Researcher: The target is a chemokine interleukin-8-like domain-containing protein from Characiphysae: MYYLKWYISLYVLLQSLWCCVAVSRARVEVPILDFKLQRKNPPCVKAIIFVTAKRQYCIDPRQSWAQEKIKELVLR

The starting antibody Fv, numbered sequentially along each chain, is: VH: QVQLKQSGAELVRPGASVKLSCKASGYTFTNFDMNWLKKRPGQGLEWIARINPDDGETYYNENFKDKATLTAEKSSSNVYMQLSSLTSEDSAVYFCARTFYFDGLDTVIYDMVWGTGTTVTVSS VL: DIVMTQSQKFMSTSGGDRVSITCKTSQNIGKYLAWFQQKPGQSPKLLIYSASNRYTGVSDRFTGSGSGTEFIFTISYAQSEDLADYFCHQFYSLPETFGAGTKLELK

This is the structural model for those sequences.
């Protein structure tokens, strides 16, 4: 019983800490609504997180198209 | 559109405290740092402090660490600055300002959006 | 603290002339410098960031140059709406600091 409660508490905590563990270089072709910058904090990798209507995309921060998209979103 | 609406003017007595507010709208509150700055007539701007509203991390100018306290309230998109032990030297216009900085390989992004300002007058 | 020095507190213009304002820093800040315009009773407005990049919507009459410890802000054709206080700002290290400003006046 104690181990089960501990597992449930850890599981709930981990759900609140979702992060990108890998990144893609592929352009996001659906409308991008928002972004978030993720710092490197293992297991999380440095990433741009693009928010769309249906999912989040983990993008390599070195991609110039992604950097230009952040600029557009910040200055809009 | 991005807006930073600050609370109204304050007339306060020496030795009192005051809490100034900055309401953010038009953007995702937790994605941008918020700063507070002081402007006195005939003097340059002074940076007081910065808060990251996502995790509450703060950075203070040493000259203001015993004067100012920053907090953020995610639920209302407000940043607050409390000024304590007020003196006539604290009479000024106080601005909140949202900053963003990103230095990529190909692109540097910098933005600073200012609030409307709050005048604090300390008099006996 | 990084000291930001604007040697001229006042500059005069007759209109249509070129105005240049210098900002010197007490240590090398690379290109981490911004220029702001402030008119009486208004919030500051960002004109130039990273020493030479014009902010969105800023007239090409405003330019910035320099790096390291010396930076220059130039108005190519000063107009009446340009009468304001202009100040430099470093965002290289904390605490962030500002120049005392240069007031552009009508001659």

Modeller: All structures and binding effects here are computed predictions, not laboratory measurements.

Researcher: Would heavy Phe100Val bind less well than the starting design?

Modeller: Yes, it is predicted to bind less well. Phe100, in CDR-H3, rests against a hydrophobic patch of target Phe35, Leu37, Ile70 and Val74. The mutant has no reliable pose, so I can only infer that valine covers too little of that patch.

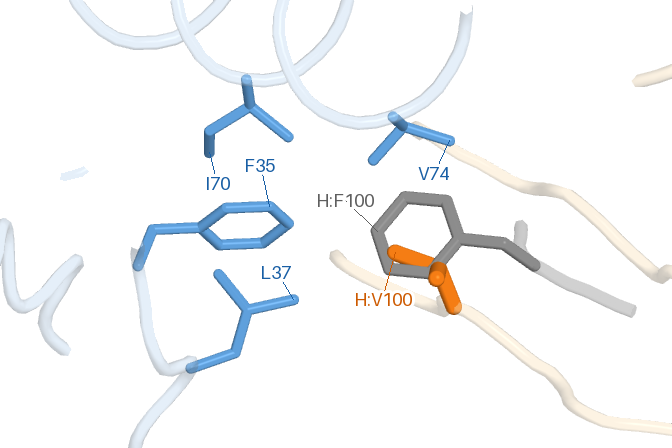
Heavy Phe100Val, with the old side chain gray, the new one orange, and target Phe35, Leu37, Ile70 and Val74 blue. Throughout, dashed lines are the polar contacts of just the one model drawn; the text follows the consensus of the predictions, so the two can differ.

Researcher: How does heavy Asp33Tyr/Phe100Pro/Leu105Ile affect the bound state?

Modeller: Its predicted stability is about the same, though the pose differs. Tyr33 packs against target Arg62 and hydrogen-bonds to its backbone, where Asp33 had no steady partner. Pro100 leaves the hydrophobic patch, and heavy position 105 moves from target Arg62 to Leu37. Gains may offset losses, and the starting design stays.

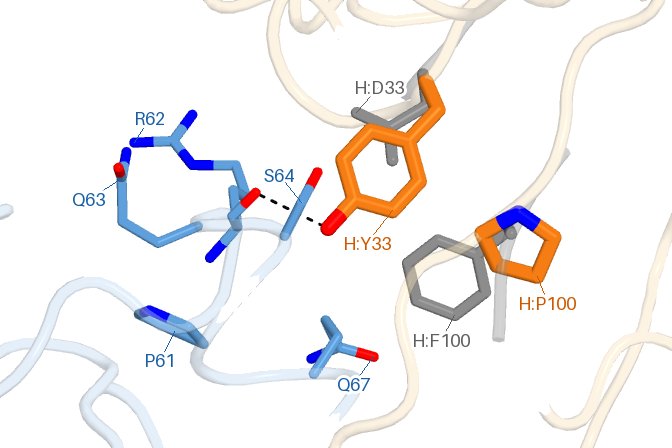
Heavy Phe100Pro and Asp33Tyr near target Pro61, Arg62 and Gln67, with the old binder laid onto the new pose.

Researcher: Would heavy Thr28Asp/Gly104Leu outcompete the running best?

Modeller: No, it is expected to lose, and its placement is uncertain. Heavy Thr28 normally hydrogen-bonds to target Asp34, which an aspartate might repel. Heavy Gly104 only grazes target Gln67, and leucine's separate effect is unknown.

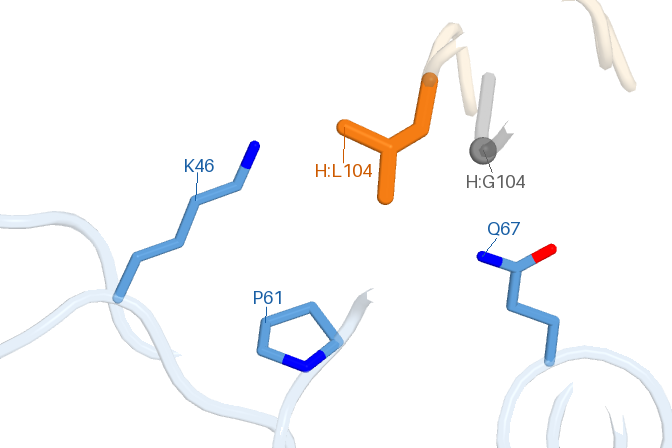
Heavy Gly104Leu laid onto the earlier pose, near target Lys46, Pro61 and Gln67.

Researcher: Would heavy Arg98Asn/Gly104Leu/Asp111Thr bind less well?

Modeller: Yes, weaker binding is predicted, with no dependable pose. In the running best, heavy Arg98 brushes target Val74, and heavy Asp111 lies against target Val74 and Leu75. Leu104 recurs from the previous mutant, but again in company, so it cannot take the blame alone.

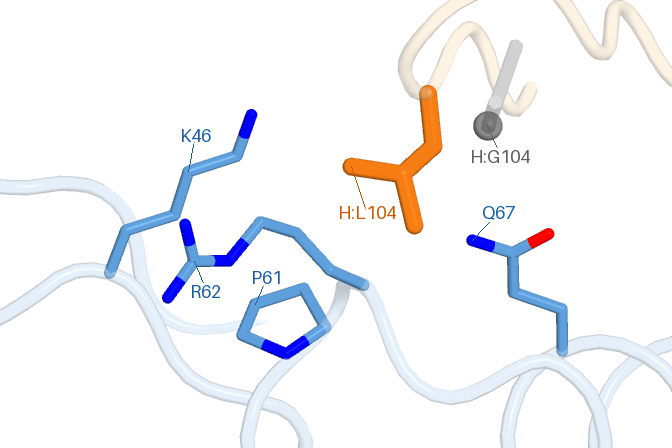
Heavy Gly104Leu superposed on the earlier pose, beside target Lys46, Pro61, Arg62 and Gln67.

Researcher: What does heavy Tyr101Val/Gly104Gln/Leu105Gln do to the bound state?

Modeller: The modelled bound state is stabilised, making this the running best. Gln104 hydrogen-bonds to target Lys46 and packs against Pro61 and Arg62, plausibly because it offers reach and a polar tip that glycine lacks. Val101 grazes target Leu37, where tyrosine had no steady contact, while Gln105 gives up leucine's contact with target Arg62.

Nearby, heavy Phe102 gains target Ile48 and Pro61, and heavy Asp103 forms a backbone hydrogen bond with target Lys46. Heavy Asp106 and Thr107 lose backbone hydrogen bonds to target Gln67, and Thr107 also loses target Glu68. The loop's contacts shift broadly, and no single change can be credited.

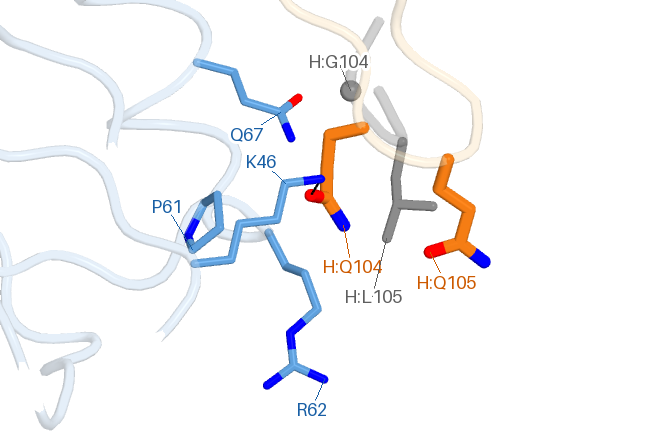
Heavy Gly104Gln and Leu105Gln with target Lys46, Pro61, Arg62 and Gln67.

Researcher: Would adding heavy Phe100Ile/Val101Ile outcompete that design?

Modeller: No, it is predicted to lose. Ile100 keeps only target Val74 from the hydrophobic patch, and Ile101 still just grazes target Leu37. Heavy Phe32 loses target Val74, while heavy Asp111 and light Tyr49 lose target Leu75. Gains elsewhere, including a salt bridge from heavy Asp33 to target Arg39, apparently do not compensate.

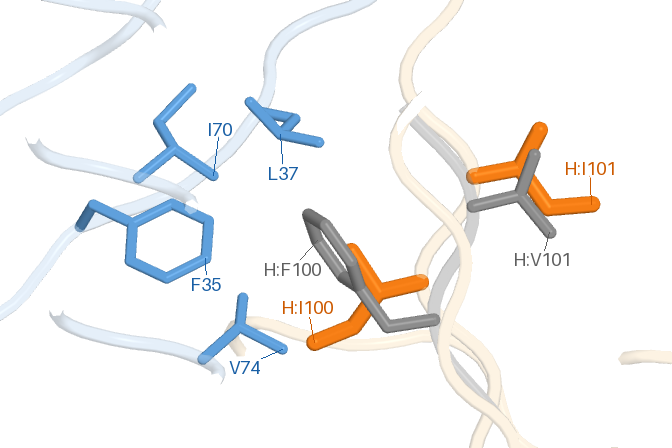
Heavy Phe100Ile/Val101Ile with target Phe35, Leu37, Ile70 and Val74.

Researcher: Would heavy Asn31Thr/Asp54Asn/Ile109Leu bind less well than the running best?

Modeller: Yes, in the prediction. Thr31 loses asparagine's hydrogen bond to the target Phe35 backbone, and Asn54 loses a faint contact with target Lys36. Leu109 keeps target Lys71 but releases Leu75, as do light Tyr49 and Thr56. Even conservative changes can cost contacts.

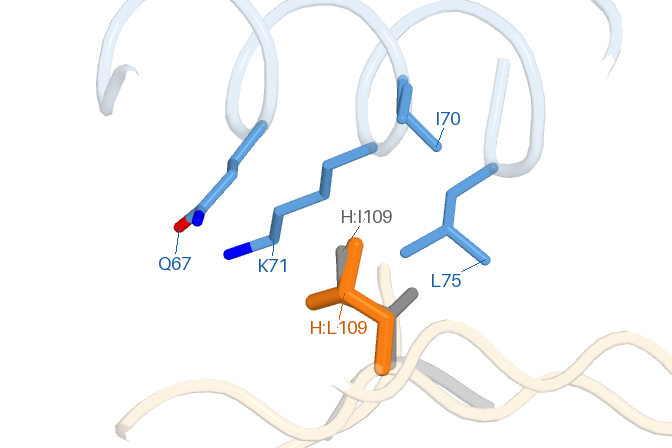
Heavy Ile109Leu with target Gln67, Ile70, Lys71 and Leu75.

Researcher: How would you characterise the impact of heavy Phe100Asn/Ile109Val?

Modeller: The computed bound state is greatly destabilised, and no convincing pose emerges. A polar asparagine probably suits the hydrophobic patch poorly, and valine shortens a side chain that lay against target Lys71 and Leu75.

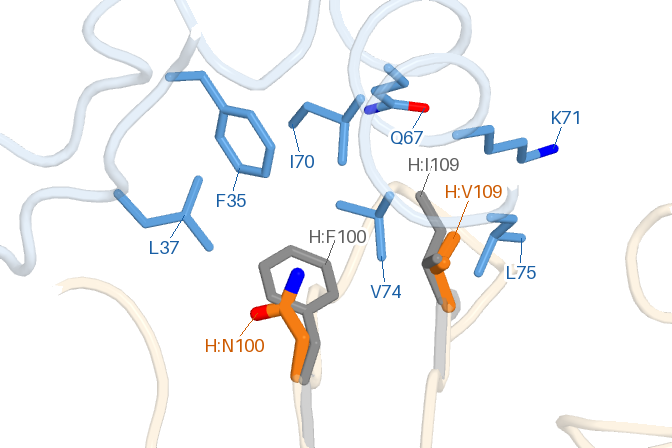
Heavy Phe100Asn/Ile109Val laid onto the earlier pose, with target Phe35, Leu37, Ile70, Lys71, Val74 and Leu75.

Researcher: Would heavy Val101Met with light Tyr49Asn/Tyr55Asp outcompete the running best?

Modeller: No, it is expected to lose heavily, and cannot be placed reliably. Both light-chain tyrosines lean on target Leu75, which small polar residues may cover poorly. What methionine does near target Leu37 is unclear.

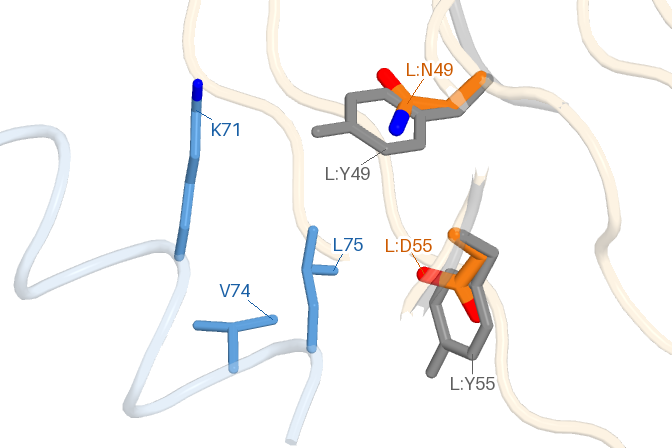
Light Tyr49Asn/Tyr55Asp laid onto the earlier pose, with target Lys71, Val74 and Leu75.

Researcher: Would light Tyr55Met alone bind less well?

Modeller: No, predicted binding is about equal, so the running best stays. Methionine keeps the packing against target Leu75, although light Thr56 loses its hydrogen bond to that residue's backbone. The tyrosine ring seems dispensable here.

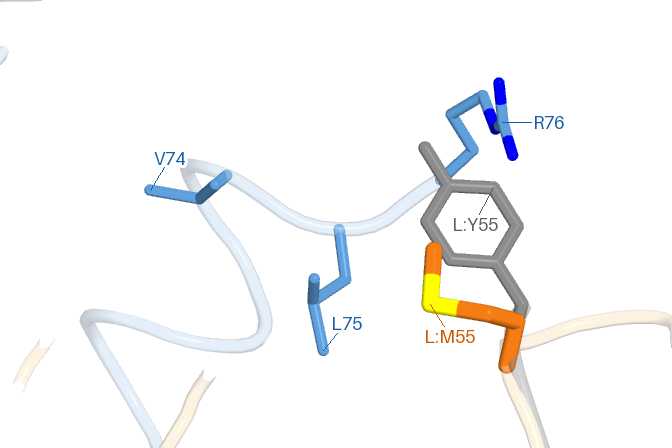
Light Tyr55Met with target Val74, Leu75 and Arg76.

Researcher: How does heavy Thr28Lys/Ile109Leu affect the bound state?

Modeller: It is predicted to be greatly destabilised. Despite its complementary charge, Lys28 only skims target Asp34, losing threonine's hydrogen bond. Leu109 again keeps target Lys71 and loses Leu75. Fit may matter more than charge at heavy position 28, though either change could be responsible.

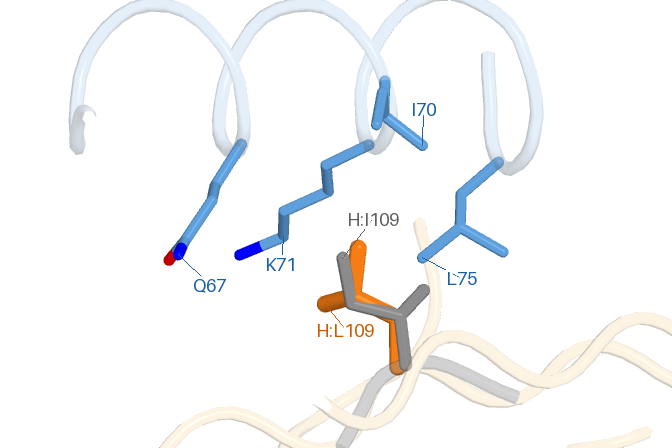
Heavy Ile109Leu beside target Gln67, Ile70, Lys71 and Leu75.

Researcher: Would heavy Phe100Met/Asp103Glu/Asp111Ile outcompete the running best?

Modeller: No, it is expected to fall far behind. The changes involve Phe100 on the hydrophobic patch, Asp103 with its backbone hydrogen bond to target Lys46, and Asp111 against target Val74 and Leu75. Without a trustworthy pose, the contacts cannot identify the cause.

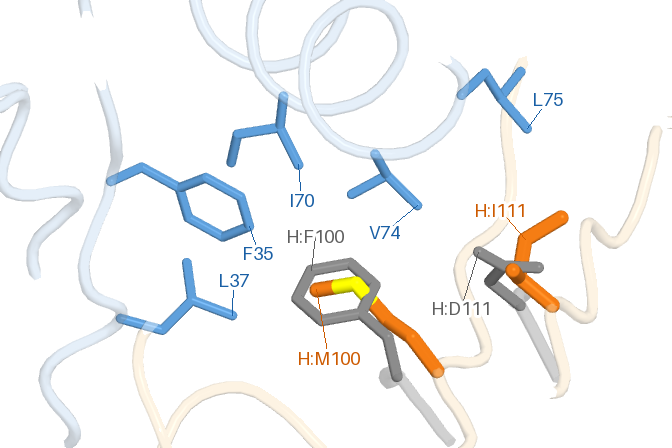
Heavy Phe100Met and Asp111Ile with target Phe35, Leu37, Ile70, Val74 and Leu75.

Researcher: Would heavy Asp111Met bind less well?

Modeller: Yes, modelled binding is weaker. Methionine keeps target Val74 but trades Leu75 for Lys71. Heavy Arg98 gains a hydrogen bond to the target Val74 backbone, while light Tyr49 and Thr56 lose target Leu75. The longer side chain may disturb the place where both chains meet the target helix.

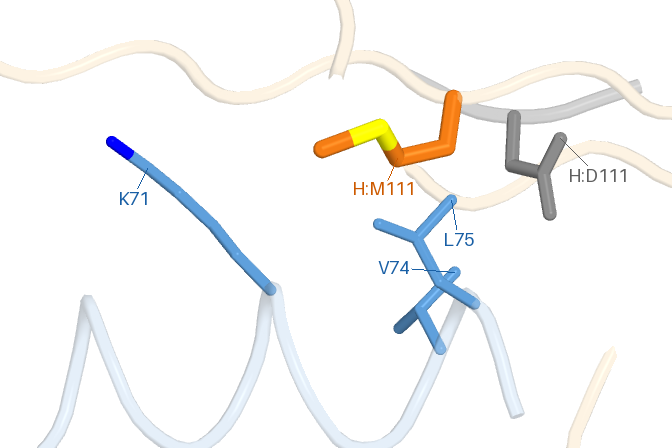
Heavy Asp111Met with target Lys71, Val74 and Leu75.

Researcher: What does heavy Asp111Ser with light Tyr55Arg do to the bound state?

Modeller: It is stabilised in the prediction, and both changes carry forward. Ser111 now only brushes target Val74 and Leu75, while Arg55 keeps tyrosine's packing against target Leu75. Heavy Asn31 gains target Lys36, and light Thr56 loses its hydrogen bond to target Leu75. These contacts do not clearly explain the gain. Removing a charge from beside hydrophobic residues might help, but neither change is isolated.

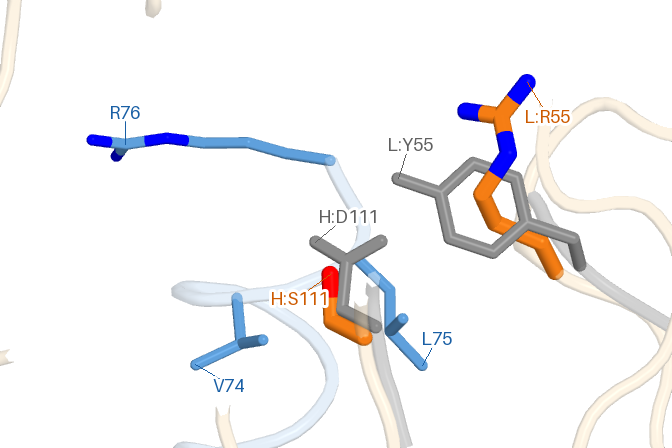
Heavy Asp111Ser and light Tyr55Arg with target Val74, Leu75 and Arg76.

Researcher: Would heavy Phe100Ile alone outcompete this running best?

Modeller: Yes, it is predicted to win, and it is kept. Isoleucine holds target Phe35 and Leu37 but gives up Ile70 and Val74. Heavy Glu57 gains a salt bridge to target Arg39, heavy Ile109 gains target Gln67, and light Thr56 replaces light Tyr49 against target Leu75. The smaller hydrophobic side chain may let the interface settle differently. This change fared worse earlier, alongside heavy Val101Ile and before heavy Ser111 and light Arg55, so its value seems to depend on context.

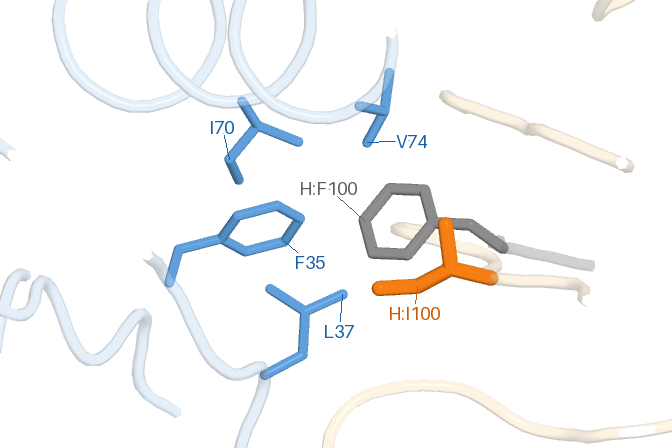
Heavy Phe100Ile with target Phe35, Leu37, Ile70 and Val74.

Researcher: Which design is best overall?

Modeller: The one carrying heavy Phe100Ile/Tyr101Val/Gly104Gln/Leu105Gln/Asp111Ser and light Tyr55Arg. It is predicted to bind far better than the start, with moderate confidence in its interface. Its sequence is: VH: QVQLKQSGAELVRPGASVKLSCKASGYTFTNFDMNWLKKRPGQGLEWIARINPDDGETYYNENFKDKATLTAEKSSSNVYMQLSSLTSEDSAVYFCARTIVFDQQDTVIYSMVWGTGTTVTVSS VL: DIVMTQSQKFMSTSGGDRVSITCKTSQNIGKYLAWFQQKPGQSPKLLIYSASNRRTGVSDRFTGSGSGTEFIFTISYAQSEDLADYFCHQFYSLPETFGAGTKLELK

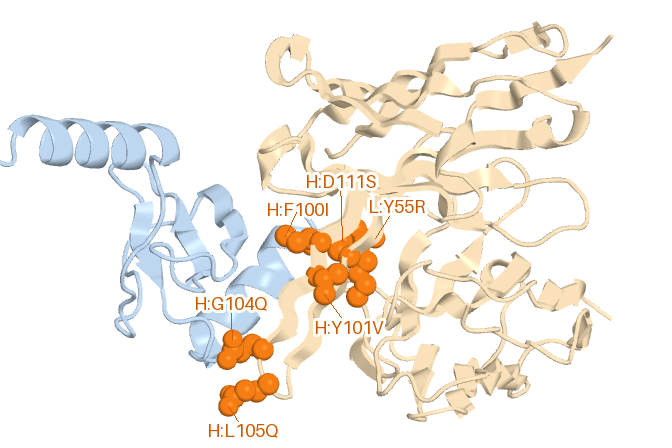
The final complex, with the target pale blue, the binder pale orange and side chains that differ from the start as orange spheres.

Researcher: What does this target want from a binder?

Modeller: The predictions favor a hydrophobic centre in heavy CDR-H3: Ile100 on target Phe35 and Leu37, Phe102 among target Leu37, Ile48, Pro61, Gln67 and Ile70, and Ile109 along the target helix at Gln67, Ile70 and Lys71.

Around it they favor polar partners. Heavy Thr28 and Asn31 hydrogen-bond to target Asp34 and the Phe35 backbone, heavy Asp103 and Gln104 to target Lys46, and heavy Thr107 to target Gln67. Acidic heavy Asp54 pairs with target Lys36, and heavy Asp55 and Glu57 with target Arg39. Near target Val74 and Leu75, a small heavy Ser111 together with light Arg55 is favored, with light Thr56 covering Leu75.

They disfavor valine at heavy 100 and methionine at heavy 111. On the weaker evidence of combined changes, they also discourage charge at heavy 28, asparagine at heavy 100, leucine at heavy 104 or 109, and small polar residues at both light 49 and 55.